Biochemist: What surface of the target does the binder cover?

Structural biologist: A mostly helical patch, with adjoining loops, on a DUF7674 domain-containing protein from an unclassified Acinetobacter. The binder is a nanobody. Every structure and effect on binding here is a computed prediction, not a measurement.

Biochemist: The target sequence is: MINQEIFFDKLFDLVPKLRLFYENEKMEWLPDNPPVTFLMSNLAREILKERFDIDIFSKLFIIIEDGVNSEKIGDAVATGFLESLYFNSNNLEKKMFLSLMGVNSKTYIISLCEFHGISL

The starting nanobody is: QVQLVETGGGLVQPGGSLKLSCAASGSSISKYFMGWYRQAPGKQRELVATMSGAVPIISEDSVKGRFTISRDNAKNTVYLQMNSLKPEDTAVYYCNAKRVLRGDLNYWGQGTQVTVSS

Numbering is sequential along each chain, with no antibody scheme. Each trial mutates the working design, the best nanobody so far, beginning with Gly35Arg. Is that variant predicted to bind worse?

Structural biologist: Gly35, in CDR1, only grazes the target's Phe115. Yes, far worse. No reliable binding arrangement emerges, perhaps because arginine has no room there.

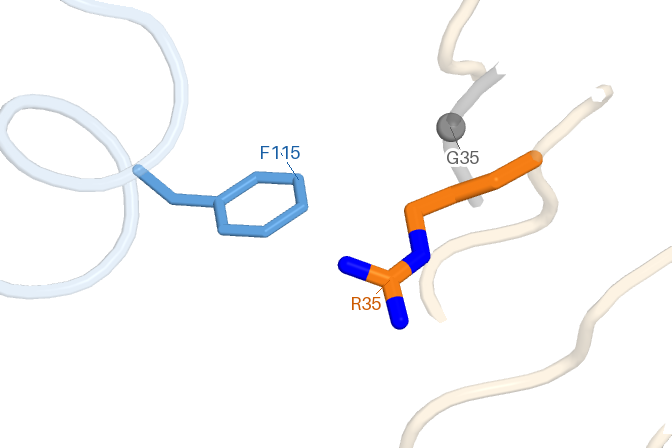
Gly35Arg beside Phe115, with the old residue gray, the new one orange and target residues blue, as in all close-ups. Dashes in these pictures mark polar contacts in a single prediction; the text goes by what most predictions agree on, which may be fewer bonds.

Biochemist: Is predicted binding impaired by Ala54Val?

Structural biologist: Ala54, in CDR2, rests against the target's Glu83 and hydrogen-bonds to it through its backbone. Not at all; binding is enhanced, and we keep the mutation. Valine preserves both interactions, while the binder's Ser52 gains packing against Leu112 and His116, and its Arg102 bonds to the backbone of Asn69. The larger nonpolar group may seat the loop more snugly.

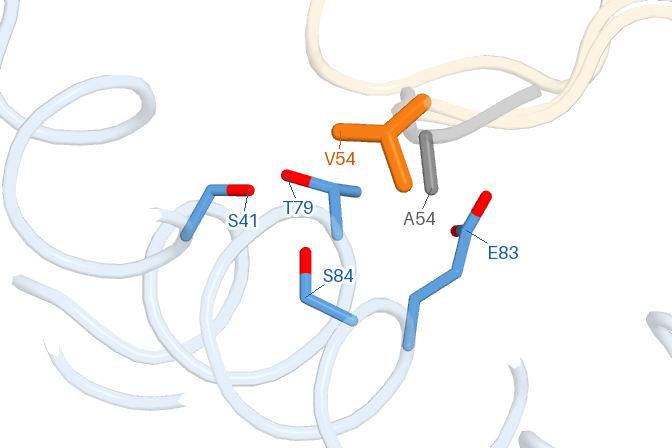
Ala54Val with target residues Ser41, Thr79, Glu83 and Ser84.

Biochemist: Can Arg99Asn out-bind the working design?

Structural biologist: Arg99, in CDR3, forms a salt bridge with the target's Asp75. No, the prediction falls far short, with no dependable placement of the nanobody. Asparagine is shorter and uncharged, so the lost charge pair is the likely cause.

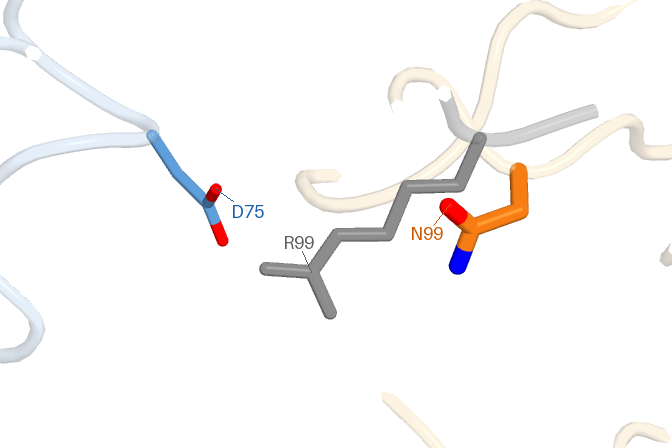
Arg99Asn with the target's Asp75.

Biochemist: Does Ile57Arg improve recognition of the target?

Structural biologist: Ile57, in CDR2, lies against the target's His116 and Ile118. Yes, predicted recognition improves, and the mutation stays. Arginine retains that packing and adds a hydrogen bond to the His116 backbone, though the binder's Arg102 loses its bond to Asn69. A long stem with a polar tip probably suits this helix end, offering both packing and hydrogen bonding.

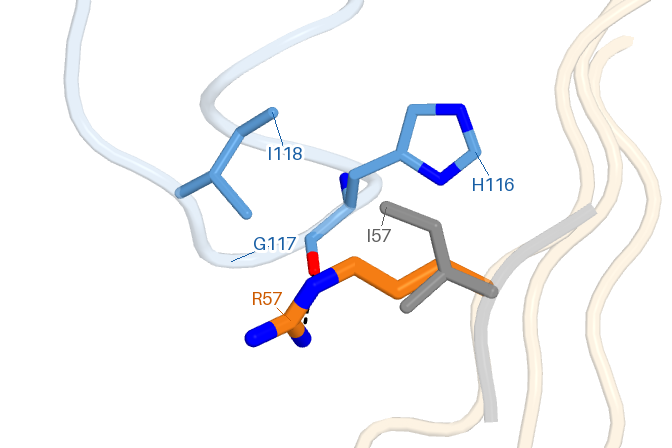
Ile57Arg with target residues His116, Gly117 and Ile118.

Biochemist: What would you expect Lys98Leu to do to binding strength?

Structural biologist: Lys98, in CDR3, leans on the target's Phe115. Probably weaken it. Leucine still meets the ring, so the contacts don't explain the decline. Lysine's reach or charge may matter.

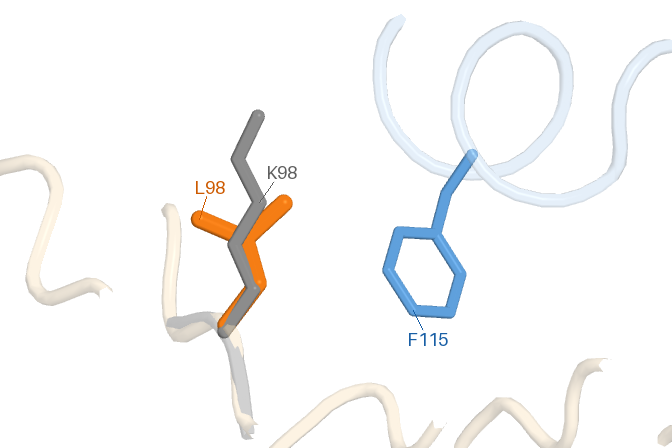
Lys98Leu with the target's Phe115.

Biochemist: Is the Asp104Val variant a worse binder?

Structural biologist: Asp104, in CDR3, has no lasting contact with the target. No, it is predicted to be better, and is carried forward. Valine makes no steady contact either, but the binder's Val55 now meets His116 and its Leu101 meets Tyr108. The effect seems indirect, perhaps through loop shape or the removal of negative charge near an acidic surface.

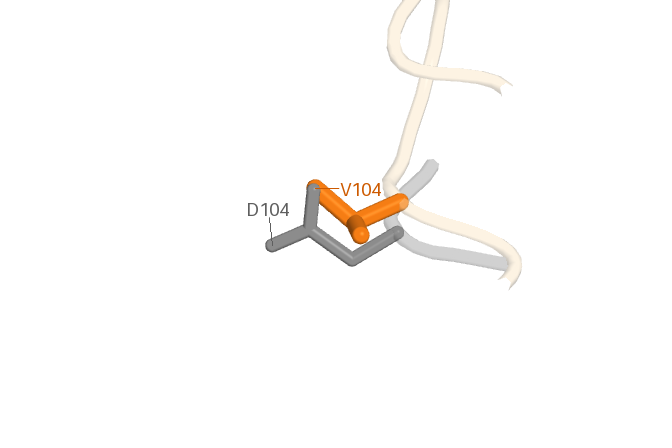
Asp104Val, with no target residue close enough to draw.

Biochemist: Is binding impaired by Phe33Ser?

Structural biologist: Phe33, in CDR1, nestles among the target's Tyr108, Ser111, Leu112 and Phe115. Yes, severely, in the prediction. Serine reaches only Phe115. The binder also loses Val55's backbone bond to His116, Val100's contact with Tyr108 and Arg102's with Glu71. A small polar group presumably leaves this largely hydrophobic patch unfilled.

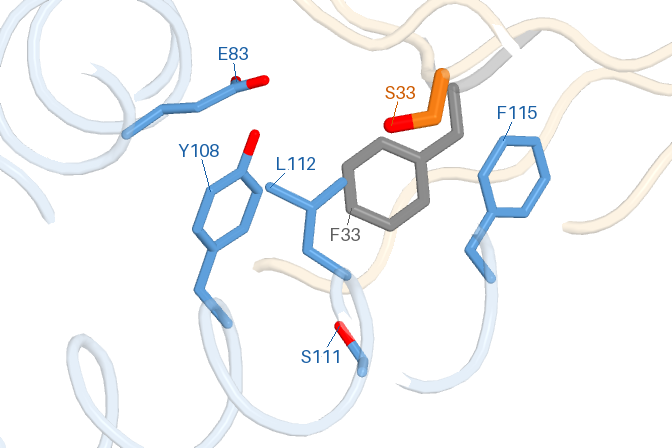
Phe33Ser with target residues Glu83, Tyr108, Ser111, Leu112 and Phe115.

Biochemist: Can Gly53Tyr out-bind the working design?

Structural biologist: Gly53, in CDR2, hydrogen-bonds through its backbone to the target's Glu83. No, the prediction is roughly a tie, so glycine stays. Tyrosine keeps that bond and reaches the target's Thr37 and Thr79. Elsewhere, contacts with Ser84 and Gly74 appear, but the binder's Val55 loses its bond to His116 and its Leu101 leaves Tyr108. Gains and losses may cancel.

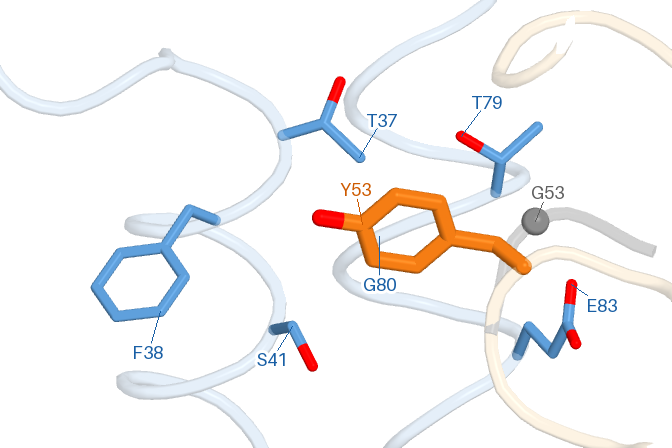
Gly53Tyr with target residues Thr37, Phe38, Ser41, Thr79, Gly80 and Glu83.

Biochemist: Does Val54Ser improve recognition?

Structural biologist: Val54 has both side-on packing and a backbone bond with the target's Glu83. No, predicted recognition worsens. Serine hardly reaches Glu83, and the binder's Val55 slips off His116. Since valine also beats alanine, some nonpolar bulk here seems to hold the loop in place.

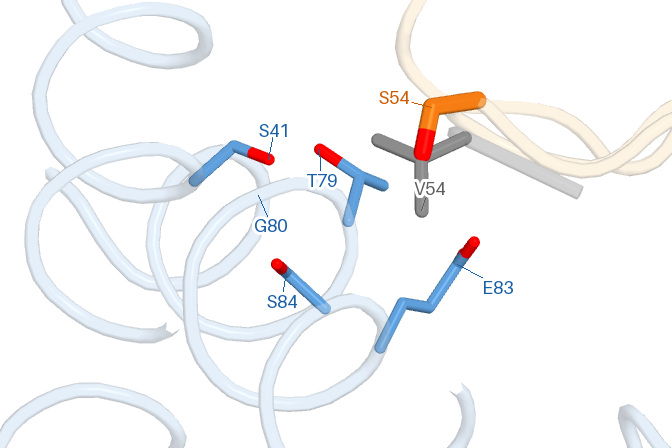
Val54Ser with target residues Ser41, Thr79, Gly80, Glu83 and Ser84.

Biochemist: What should Phe33Arg do to binding strength?

Structural biologist: It replaces the ring lying among the target's Tyr108, Ser111, Leu112 and Phe115. Probably weaken it greatly. Arginine touches the same residues and even hydrogen-bonds to Ser111 and the Tyr108 backbone. But although the binder's Leu101 gains Gly74, its Thr50, Ser52 and Val55 lose interactions with His116 or Leu112. The new bonds likely cannot repay burying a charge in greasy surroundings.

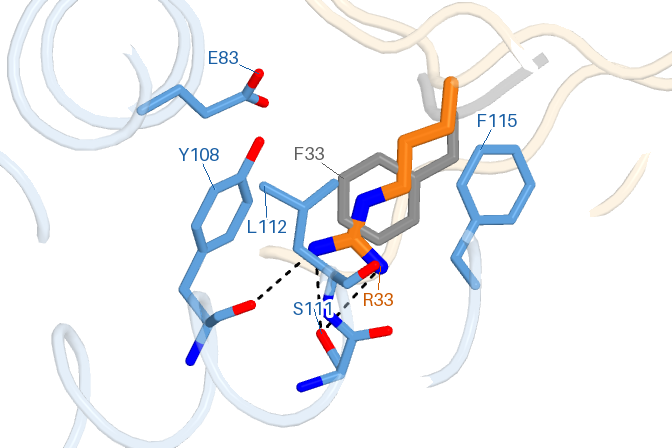
Phe33Arg with target residues Glu83, Tyr108, Ser111, Leu112 and Phe115.

Biochemist: Is the Phe33Pro variant worse at binding?

Structural biologist: Again the starting point is phenylalanine, spanning the target's patch from Tyr108 to Phe115. Yes, it is predicted to be far worse. Proline keeps only Leu112 and Phe115. The binder's Leu101 gains Gly74, while its Val55 loses the bond to His116. Together, the substitutions suggest that this site needs both size and nonpolar character.

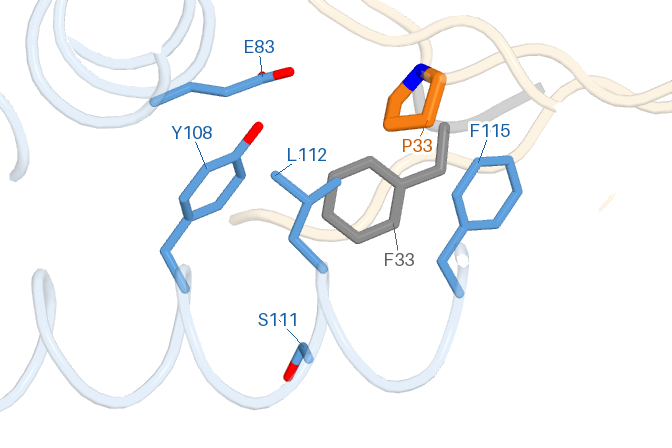
Phe33Pro with target residues Glu83, Tyr108, Ser111, Leu112 and Phe115.

Biochemist: Is binding impaired by Gly35Arg in the current working design?

Structural biologist: Gly35 still just brushes the target's Phe115. Yes, predicted binding is heavily impaired. This time arginine is modelled against Phe115, but the binder's Lys98 loses that ring, its Phe33 loses Ser111, and its Thr50 stops packing on His116. That suggests crowding, with glycine leaving space its neighbors need.

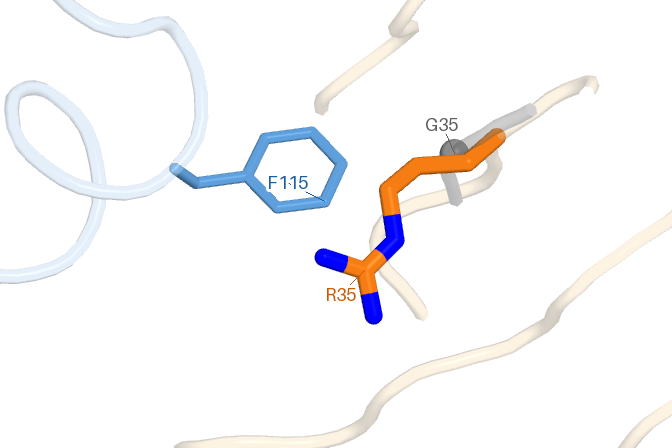
Gly35Arg in the later design, with the target's Phe115.

Biochemist: Can Pro56Ser out-bind the working design?

Structural biologist: Pro56, in CDR2, makes no consistent target contact. Yes, it is predicted to, and we adopt it. Serine only skims the target's His116. However, the binder's Val54 gains Ser84 and its Arg57 bonds to the Gly117 backbone, while Arg57's packing and Val55's backbone bond with His116 disappear. Removing proline's rigid ring may let the loop settle differently.

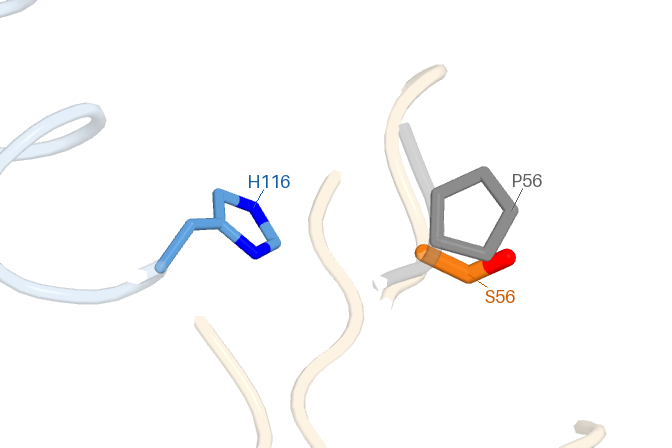
Pro56Ser with the target's His116.

Biochemist: Does Ser56Lys improve recognition?

Structural biologist: Ser56 lightly touches the target's His116. No; predicted recognition is essentially unaffected, and serine stays. Lysine finds no steady partner. That fits the idea that losing proline matters more than gaining serine.

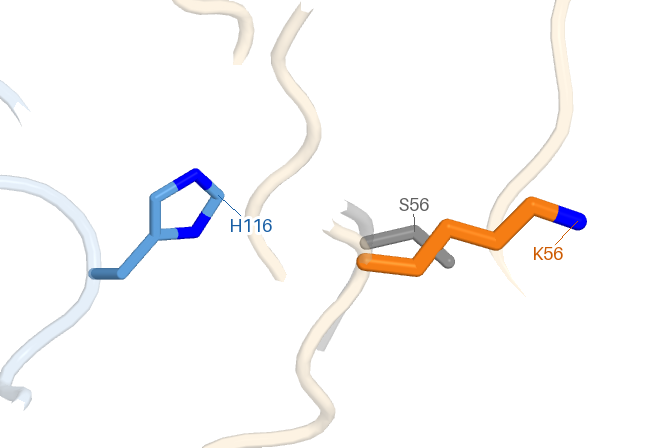
Ser56Lys with the target's His116.

Biochemist: What do you expect from Ser59Leu?

Structural biologist: Ser59, in CDR2, bonds to the target's His116 backbone in the starting design but by now only grazes that residue. Probably no real change in binding, so it isn't kept. Leucine skims His116 and Gly117, and the binder's Arg57 regains its packing on His116. The position seems too peripheral for extra bulk to pay.

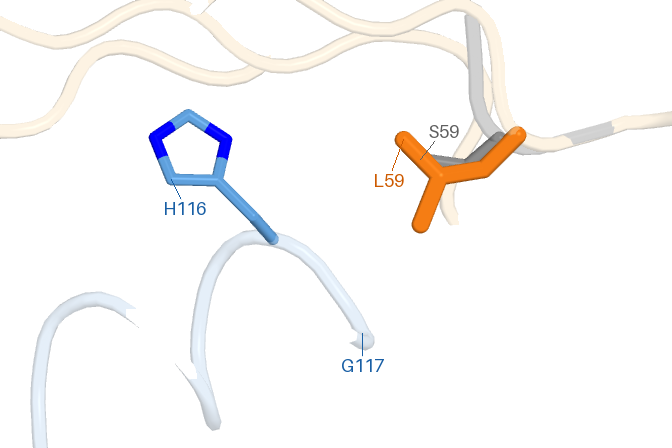
Ser59Leu with target residues His116 and Gly117.

Biochemist: Is the Ser59Ala variant worse?

Structural biologist: It trims the same serine at the edge of the target's His116. No, it is predicted to be about equivalent, and the working design stands. Alanine has no stable contact, so the hydroxyl apparently contributes little at this stage.

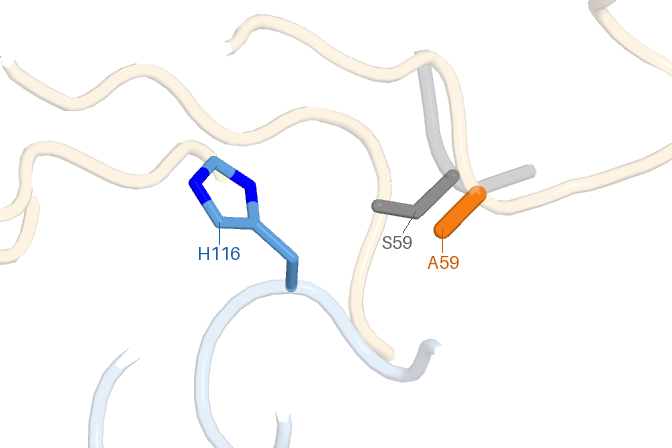
Ser59Ala with the target's His116.

Biochemist: Which design is best overall?

Structural biologist: Ala54Val+Pro56Ser+Ile57Arg+Asp104Val, predicted to bind far better than the start, with a confidently modelled interface.

Its sequence is: QVQLVETGGGLVQPGGSLKLSCAASGSSISKYFMGWYRQAPGKQRELVATMSGVVSRISEDSVKGRFTISRDNAKNTVYLQMNSLKPEDTAVYYCNAKRVLRGVLNYWGQGTQVTVSS

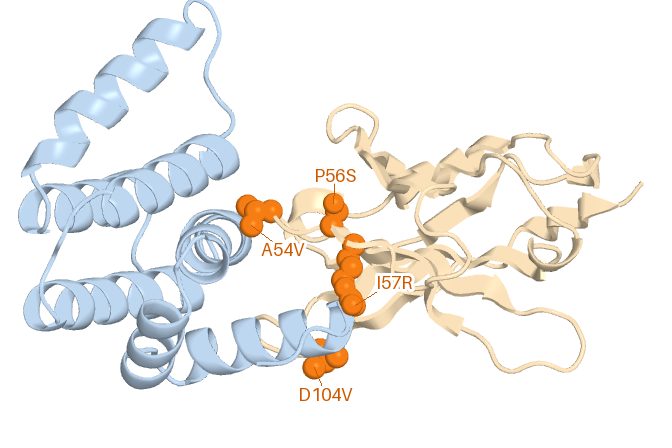
The final complex, target pale blue and binder pale orange, with side chains that differ from the start as orange spheres.

Biochemist: So what does this target want from a binder?

Structural biologist: The predictions favor a large nonpolar ring at binder position 33, against the target's Tyr108, Leu112 and Phe115, and arginine at 99, paired with Asp75. They prefer glycine to arginine at 35, and lysine to leucine at 98. In CDR2, they favor valine at 54 beside the target's Glu83, a more flexible residue than proline at 56, and arginine at 57 to bond with the backbone of His116 and Gly117. Valine beats aspartate at 104, apparently indirectly, while 53 and 59 tolerate the changes tried. The things to avoid, by these predictions, are shrinking or charging 33, crowding 35, putting a small polar residue at 54 and breaking the salt bridge at 99.